# Mutating a minibinder against a ribosomal protein uL2

The target is the large ribosomal subunit protein uL2 C-terminal domain-containing protein from leotiomyceta.

Target sequence: MNPGFPFLNRLDHQRQRRRPPTSLVNMGRVIRNQRKGRGSIFTANTRLNKAPAQFRNLDYAERHGYIRGIVKDIIHDPGRGAPLAKVVFRDPYRFKLQTETFIANEGMYTGQFIYAGKHAALTVGNVLPVGSIPEGTVISNVEEKIGDRGALGRTSGNYVTVIGHNPDEGKTRIKLPSGSKKVVLSSVRGMIGIVAGGGRTDKPLMKASRAKHKFAVKRNSWPKTRGVAMNPVDHPHGGGNHQHIGKASTISRYAVQGQKAGLIAARRTGLLRGTQKVKD

Starting binder sequence: GPDLERAEELLREIRENPTDEVIERVIGGIRAIGDENFDMMLANALETEDRDEFIDMLILILEILIYDLRNQ

The two are predicted to dock like this:
């Protein structure tokens, strides 16, 4: 038996004996954050995007030597803070050019030669396996899996730091922009340097029209309406004569769709270890 | 067009017989386009010390130029 409720009957049997509300109580609507997960009008606005930002496919030339390309152009990609670099290589398997779009690192310029591969030099913009990169070096667009063409450290001003190598196991430890540490295979690739466009967020937007334009090239996620400002049918925190949550801000991980708002499955509310000073 | 035909002719010449005269005509042909990006690519190629690498870079710049001209 779900202990359906012998204790519930003892705790609040008068509520359980009341006729359940009929059509007088609005059934909750799906809250906006859950609707965002379904796509539809909340799908990313990719109409103006220039190209996917990714390394070359991992091939024999990169695994065993290097291949040389040239930066044809540095471009802006709508919805991205970092500029992109169009890099042109010769296709090693066909008589044609291969253009790849890289996330530009600080210091890259049109006309720069880019080398990709195991034996490439440690120059800003070159792409190498992380196992070939000295400890302490800052890198960007680091692959998470071999040949995924870049996943970590892709946003403007961010970087990944090589912490140390374990050559016996072919693994390299890296520090992510969040400060978290991760172990990757030493054969995953990374680009030397820091993602360009750092400092972009130092300037506040100052007004709603700039926020509107910012999100117009990204996705339909603006403006944000606080749940406490909504009606009860639209959000669990809605309603009342004053804007307040009206109940505990924490909620069970087992709550149903439409009720999961606030601090979902929180184990506590506050700093786990209090205030910590940052050393160095 | 005439820019494309000239670039294609220069590419054939430098691939077949990269004499100093052909190299100078390729450099002049790239500059004659007047495109800032190609001028920067050429400037960087001119810093190449190895003759064979320099010729290879000029060929690459011409190939990119021809691709762009074909897709105008």
């Amino acid at each position: 038996m779900n202990p359906g409720f012998p204790f519930l009957n003892r705790l609040d049997h008068q509520r359980q004996r009341r006729r359940p509300p009929t059509s007088l109580v609005n059934m909750g609507r799906v809250i906006r954050n859950q609707r965002k997960g379904r796509g539809s009008i909340f799908t990313a606005n990719t109409r103006l995007n220039k190209a996917p930002a990714q390394f070359r496919n991992l091939d024999y030339a990169e695994r065993h030597g290097y291949i040389r390309g040239i930066v044809k152009d540095i471009i802006h990609d709508p919805g991205r803070g970092a500029p992109l670099a169009k890099v042109v290589f010769r296709d090693p398997y066909r008589f044609k050019l291969q253009t790849e779009t890289f996330i530009a690192n600080e210091g890259m310029y049109t006309g720069q030669f880019i080398y990709a591969g195991k034996h490439a030099a440690l120059t800003v913009g070159n792409v190498l396996p992380v196992g070939s990169i000295p400890e302490g070096t800052v890198i960007s667009n680091v692959e998470e899996k071999i040949g995924d063409r870049g996943a970590l450290g892709r946003t403007s001003g961010n970087y990944v730091t090589v912490i140390g190598h374990n050559p016996d196991e072919g693994k390299t430890r890296i520090k992510l922009p969040s400060g978290s540490k991760k172990v990757v295979l030493s054969s995953v690739r990374g680009m030397i340097g820091i993602v360009a466009g750092g400092g972009r967020t130092d300037k506040p937007l100052m007004k709603a029209s700039r926020a509107k334009h910012k999100f117009a090239v990204k996705r339909n996620s603006w403006p944000k309406t606080r749940g406490v400002a909504m009606n009860p049918v639209d959000h669990p925190h809605g309603g009342g004569n004053h804007q307040h949550i009206g109940k505990a801000s924490t909620i069970s991980r087992y709550a149903v769709q439409g009720q999961k708002a606030g601090l979902i499955a929180a184990r506590r509310t506050g700093l786990l270890r209090g205030t910590q000073k940052v050393k160095d | 067009g005439p820019d494309l035909e000239r670039a294609e002719e220069l590419l054939r010449e430098i691939r077949e017989n990269p004499t100093d005269e052909v190299i100078e005509r390729v450099i002049g042909g790239i500059r004659a386009i007047g495109d800032e990006n190609f001028d920067m690519m050429l400037a960087n190629a001119l810093e190449t010390e190895d003759r064979d690498e320099f010729i290879d870079m000029l060929i690459l710049i011409l190939e990119i130029l021809i691709y762009d001209l074909r897709n105008q």

All structures and effects described here come from computer prediction, and none has been confirmed by experiment.

## E53Y and I64V

Q: What do E53Y and I64V, both in binder helix 4, do to the starting design?

A: Predicted affinity is about the same, so the starting design stays. Y53 trades a salt bridge with target R68 for packing against it and a hydrogen bond to target Y115. V64 touches target K72 and V88, as isoleucine does.

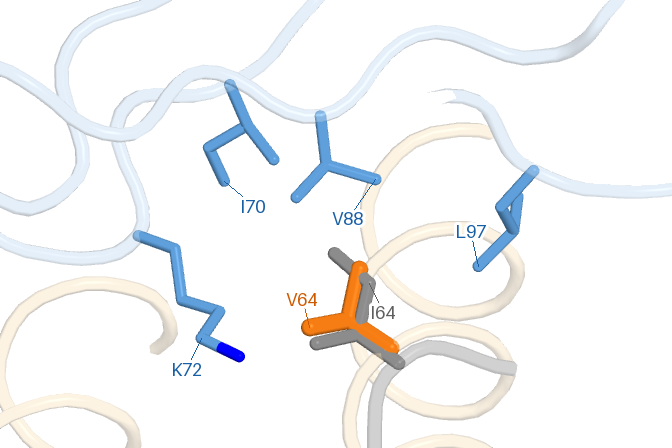
I64V near target I70, K72, V88 and L97, with the old side chain gray, the new one orange and target residues blue. The close-ups each come from a single predicted structure, whose polar contacts are dashed; the text goes by what most predictions agree on, which may be fewer bonds.

## E53D and I59M

Q: What if position 53 takes a shorter acid, E53D, together with I59M?

A: Predicted affinity is much higher, and this becomes the best design so far. D53 keeps the salt bridge to target R68 and also packs against it, while residue 59 only grazes target R90 before and after. Elsewhere, binder L60 and Y67 gain contacts with target G69 and L97, respectively, and helix 3 loses some with target D73 and G111. A closer fit of the acid may explain the gain, but this mutant cannot separate the two mutations.

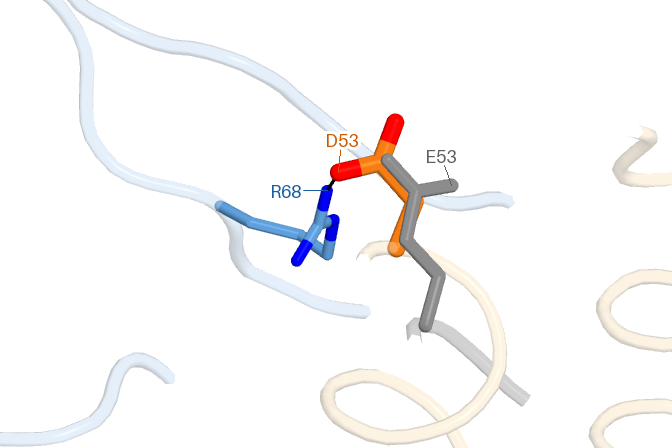
E53D beside target R68.

## N37T and L60V

Q: How do two beta-branched replacements, N37T and L60V, fare?

A: The pair gives far lower predicted affinity and is dropped. In the best design so far, N37 in helix 3 rests on target T110, and L60 in helix 4 on target G69 and I70. The mutant cannot be placed reliably on the target. Valine may be too short at 60, though either mutation could be responsible.

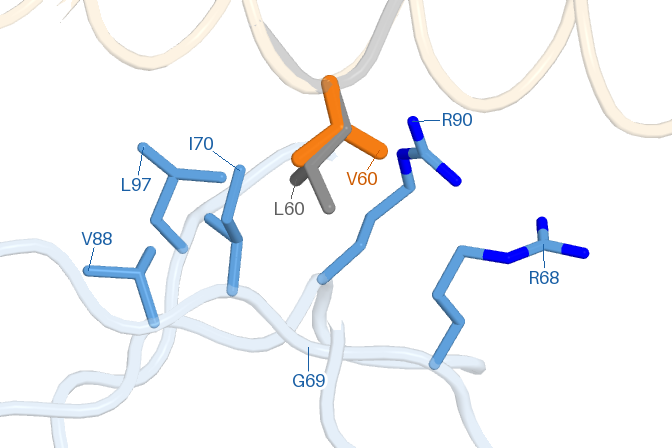
L60V, overlaid on the earlier design's pose, near target R68, G69, I70 and R90.

## M40Y

Q: What does an aromatic ring in helix 3, M40Y, do?

A: Predicted affinity is much lower, so methionine stays. M40 only brushes target T110, whereas Y40 packs against it. That closer contact does not explain the loss, though a large, rigid ring may be hard to accommodate here.

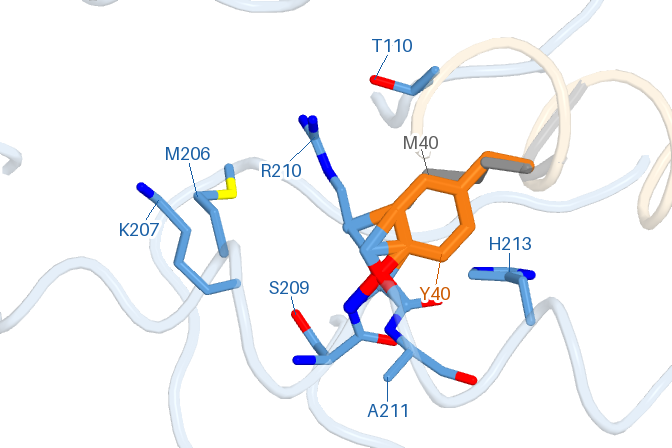
M40Y, with the old binder overlaid on the new pose, near target T110, M206, K207 and R210.

## I64V

Q: What does I64V do alone, now that D53 and M59 are present?

A: It yields higher predicted affinity and is carried forward. Valine, one carbon smaller, still touches target K72 and V88. New packing appears elsewhere: binder M41 on target G111, binder L60 on target R68 and binder I61 on target F113. The smaller side chain may let both helices settle against the target's strands. Its earlier pairing with E53Y may have masked that benefit.

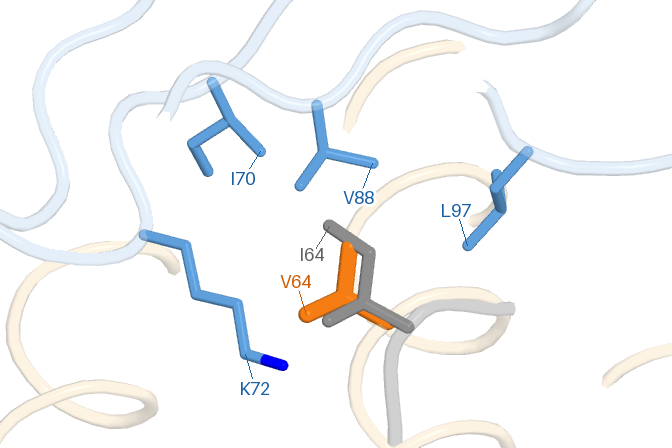
I64V among target I70, K72, V88 and L97.

## M40I and M57L

Q: What happens when M40I and M57L replace two methionines with branched side chains?

A: The mutant has far lower predicted affinity and is set aside. I40 packs on target Y109 and G111, where methionine makes only glancing contact with the target, and L57 keeps methionine's partners, target R68 and F113. Binder N44 gains a hydrogen bond to target Y109, while binder D56 stops packing on target R68. These modest changes do not account for so large a drop.

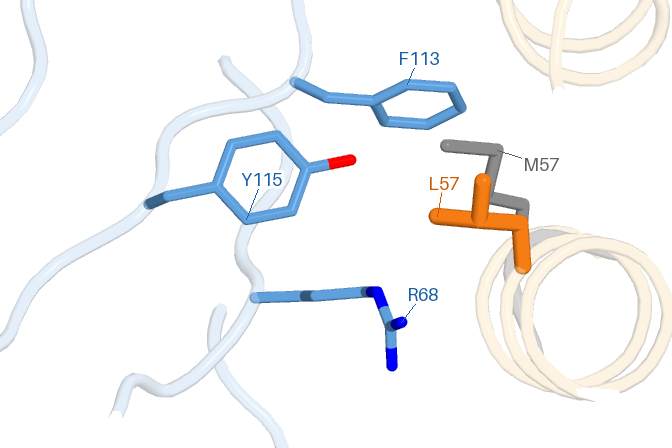
M57L beside target R68, F113 and Y115.

## N37L and M41L

Q: How does helix 3 respond to two leucines, N37L and M41L?

A: Predicted affinity is higher, making this the best design so far. L37 keeps asparagine's contact with target T110 and also reaches target K72. L41 retains target I70 and G111 and adds F113. Nearby, binder M40 now packs on target Y109 and G111, and binder N44 hydrogen-bonds to that tyrosine. Broader nonpolar packing is a plausible cause, with the credit belonging to the pair.

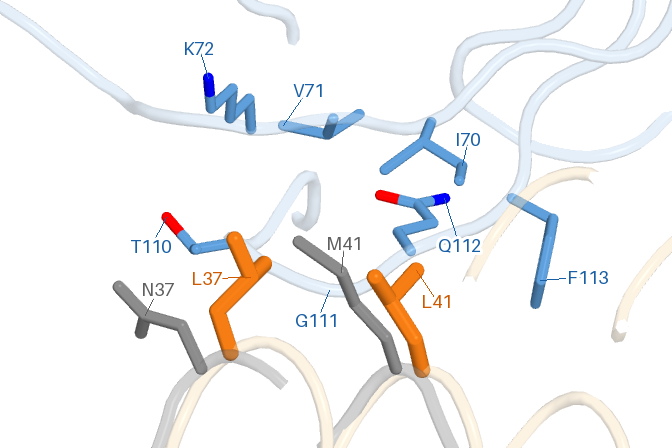
M41L and N37L with target I70, K72, T110, G111 and F113.

## I61L

Q: Does moving a side-chain branch, as in I61L, matter?

A: Yes, predicted affinity is lower, and isoleucine stays. I61 lies against target F113, while L61 loses that contact and only skims target I70. The two residues are the same size, so shape probably decides which reaches the ring.

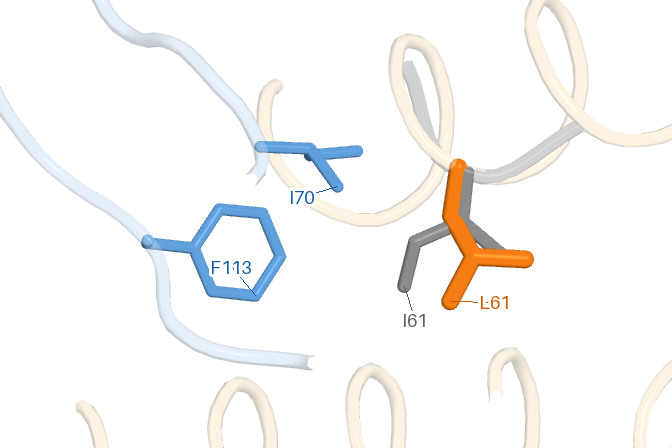
I61L near target I70 and F113.

## L60W

Q: What comes of enlarging position 60 with L60W?

A: Much lower predicted affinity rules this mutant out. L60 nestles against target R68, I70 and R90, and with tryptophan no dependable binding arrangement emerges. The double ring is probably too large for a spot flanked by two arginines.

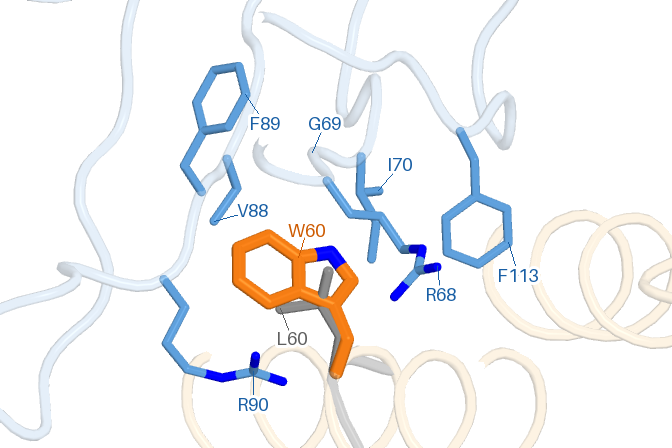
L60W, overlaid on the earlier design's pose, among target R68, I70, V88 and R90.

## D56R and M57I

Q: What follows from a charge reversal, D56R, combined with M57I?

A: Predicted affinity is far lower, and neither is kept. D56 forms salt bridges with target R68 and R90, and M57 lies against target R68 and F113. The mutant sits differently on the target, and neither new residue holds a consistent contact. Repulsion between arginines is a likely contributor, although M57I may also hurt.

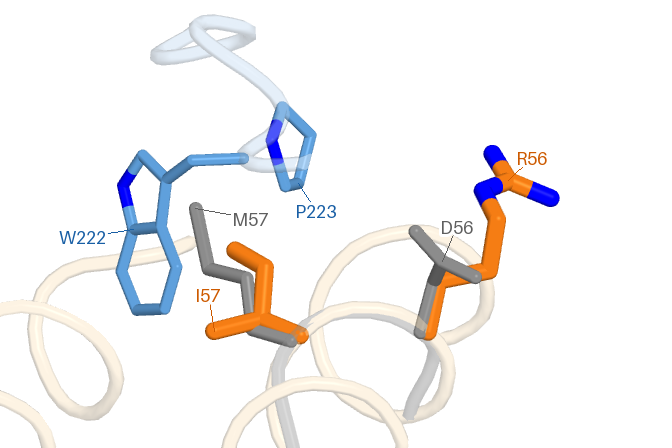
M57I and D56R, with the old binder overlaid on the new pose, near target W222 and P223.

## L37S and V64M

Q: How about shrinking one side chain and lengthening another, with L37S and V64M?

A: This combination is discarded for its much lower predicted affinity. L37 and V64 both touch target K72, and L37 also meets target T110. The mutant's position is too uncertain to assign contacts. Serine may give up useful packing, methionine may crowd the interface, or both.

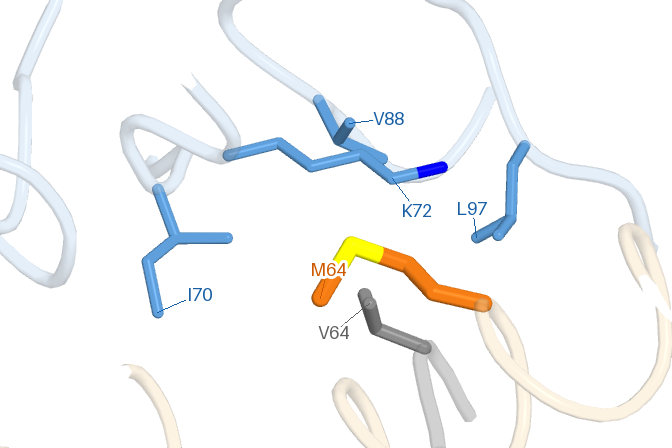
V64M with target I70, K72, V88 and L97.

## L60I

Q: What does the size-preserving mutation L60I do?

A: Predicted affinity is far lower, so leucine remains. The binder shifts, and leucine's packing on target R68, I70 and R90 gives way to faint contacts with those residues and with target V88 and F113. Taken with the valine and tryptophan mutants, this suggests that the site needs leucine's shape as well as its size.

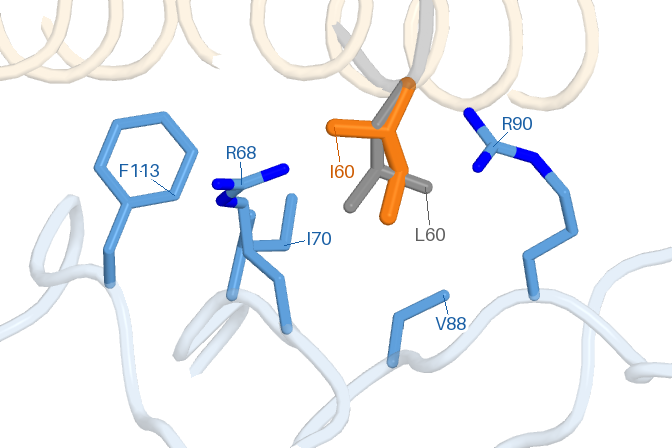
L60I, with the old binder overlaid on the new pose, among target R68, I70, V88, R90 and F113.

## M40R and L41M

Q: What happens when M40R accompanies L41M, a return to methionine?

A: Predicted affinity is essentially unchanged, and the best design so far stands. R40 keeps the packing on target Y109 and hydrogen-bonds to the backbone and side chain of target T110. M41 holds target I70 and G111 but loses F113. The polar gains might offset the lost packing, but contacts in helix 4 also rearrange, so the balance is unclear.

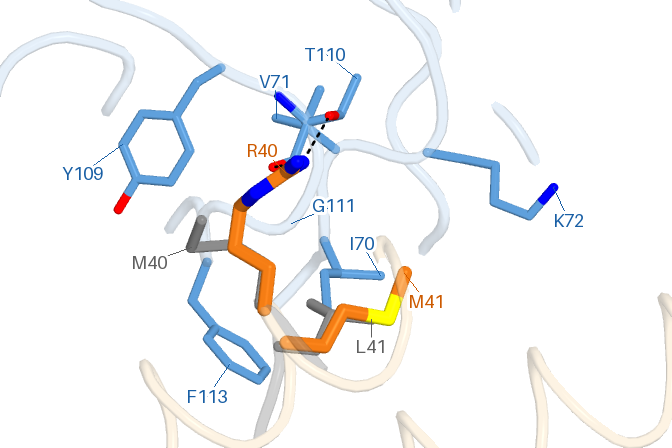
L41M and M40R with target I70, Y109, T110, G111 and F113.

## D53Y

Q: How does tyrosine fare at 53 as a single mutation, D53Y?

A: It leaves predicted affinity much lower, and aspartate stays. The salt bridge to target R68 disappears, and Y53 merely brushes target Y115 and V278. The binder shifts, its L37 losing target K72 and its M40 losing target Y109. The acid seems to anchor this design. The earlier, neutral tyrosine mutant differs in replacing glutamate, including I64V and keeping contact with target R68.

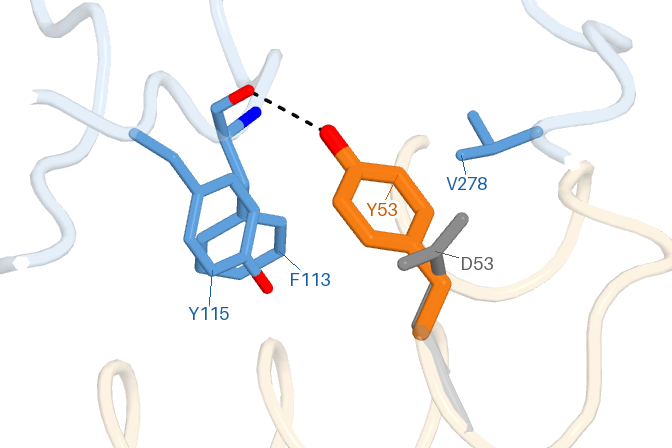
D53Y, with the old binder overlaid on the new pose, near target F113, Y115 and V278.

## V64E and Y67A

Q: What do V64E and Y67A do toward the end of helix 4?

A: Together they give far lower predicted affinity and are not retained. V64 rests on target K72 and Y67 on target L97, whereas the mutant has no trustworthy placement. Glutamate could in principle pair with lysine, but this position may suit nonpolar contact with the lysine's carbon chain. Losing the tyrosine ring could matter just as much.

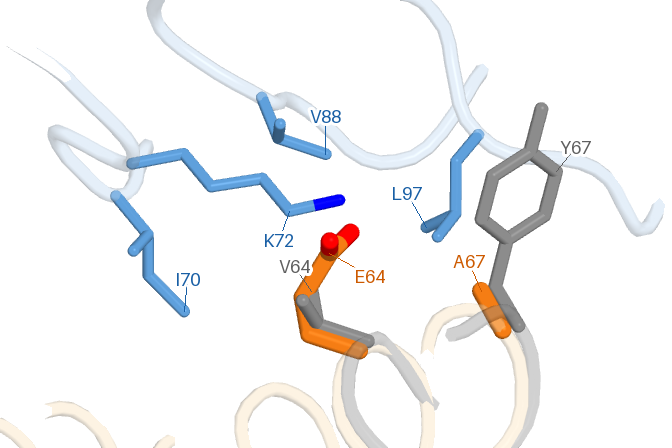
V64E and Y67A, overlaid on the earlier design's pose, near target I70, K72, V88 and L97.

## M40S

Q: What if position 40 becomes small and polar, with M40S?

A: Predicted affinity holds about level, and M40 is kept. Serine gives up the packing on target Y109 but still touches target G111 and hydrogen-bonds to its backbone. That bond may compensate for the smaller surface, so a long nonpolar side chain appears optional here.

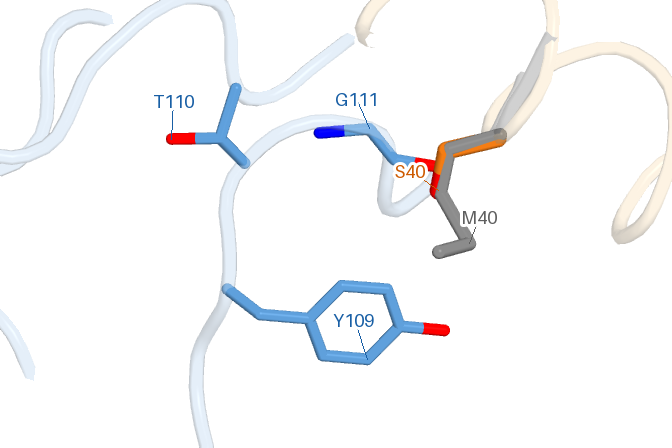
M40S beside target Y109, T110 and G111.

## M57Y and D68R

Q: How does the binder respond to M57Y with the charge reversal D68R?

A: Predicted affinity is much lower, and both are rejected. Binder M57 packs on target R68 and F113, and binder D68 forms a salt bridge with target K72. How the mutant would sit is unresolved. Its new arginine may repel that lysine, and tyrosine may not fit where flexible methionine does.

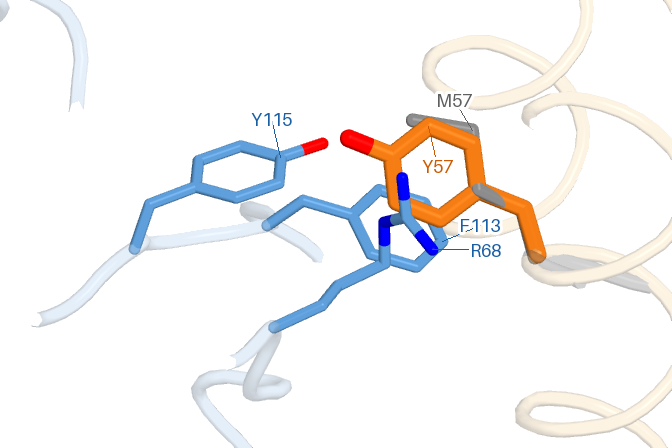
M57Y, overlaid on the earlier design's pose, near target R68, F113 and Y115.

## The design with N37L, M41L, E53D, I59M and I64V

The best design overall combines these five mutations, and its predicted affinity is much higher than that of the start. Its interface is modelled with confidence, with helices 3 and 4 lying against the target's strands and the loop at target Y109 and T110.

Final binder sequence: GPDLERAEELLREIRENPTDEVIERVIGGIRAIGDELFDMLLANALETEDRDDFIDMLMLILEVLIYDLRNQ

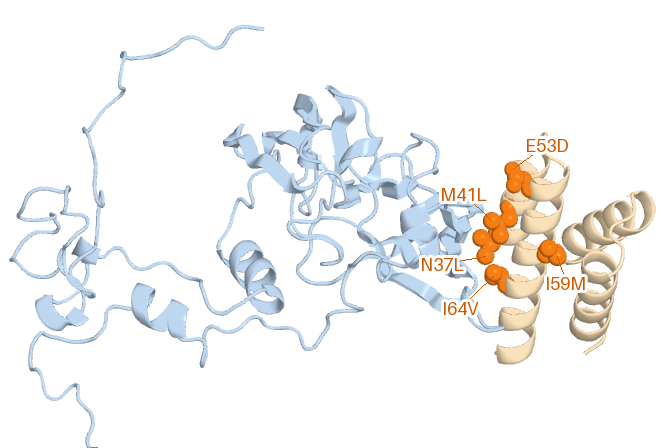
The whole final complex, with the target pale blue, the binder pale orange and side chains that differ from the start as orange spheres.

## What this target wants from a binder

The predictions favor closely fitted nonpolar side chains over target I70 and F113. On the binder, that means leucine at 60, isoleucine at 61 and a compact valine at 64, each supported by a single mutation. Leucines at 37 and 41 are favored as a pair. M57 and Y67 are worth keeping, although they are only ever replaced alongside another residue.

Around that patch, the predictions favor acids facing the target's positive charges. Binder D53 pairs with target R68, binder D56 with target R68 and R90, binder E63 with target R90, and binder D68 with target K72. The evidence is most direct for D53. Binder N44, never mutated, adds hydrogen bonds to target Y109 and the G111 backbone.

Binder position 40 offers some freedom, accepting serine and, alongside L41M, arginine. The predictions argue against tyrosine at 40 or in place of D53, against tryptophan or beta-branched residues at 60, and against leucine at 61. More tentatively, since the evidence comes from paired mutations, they disfavor long or charged residues at 64 and arginine in place of the binder's acids at 56 and 68.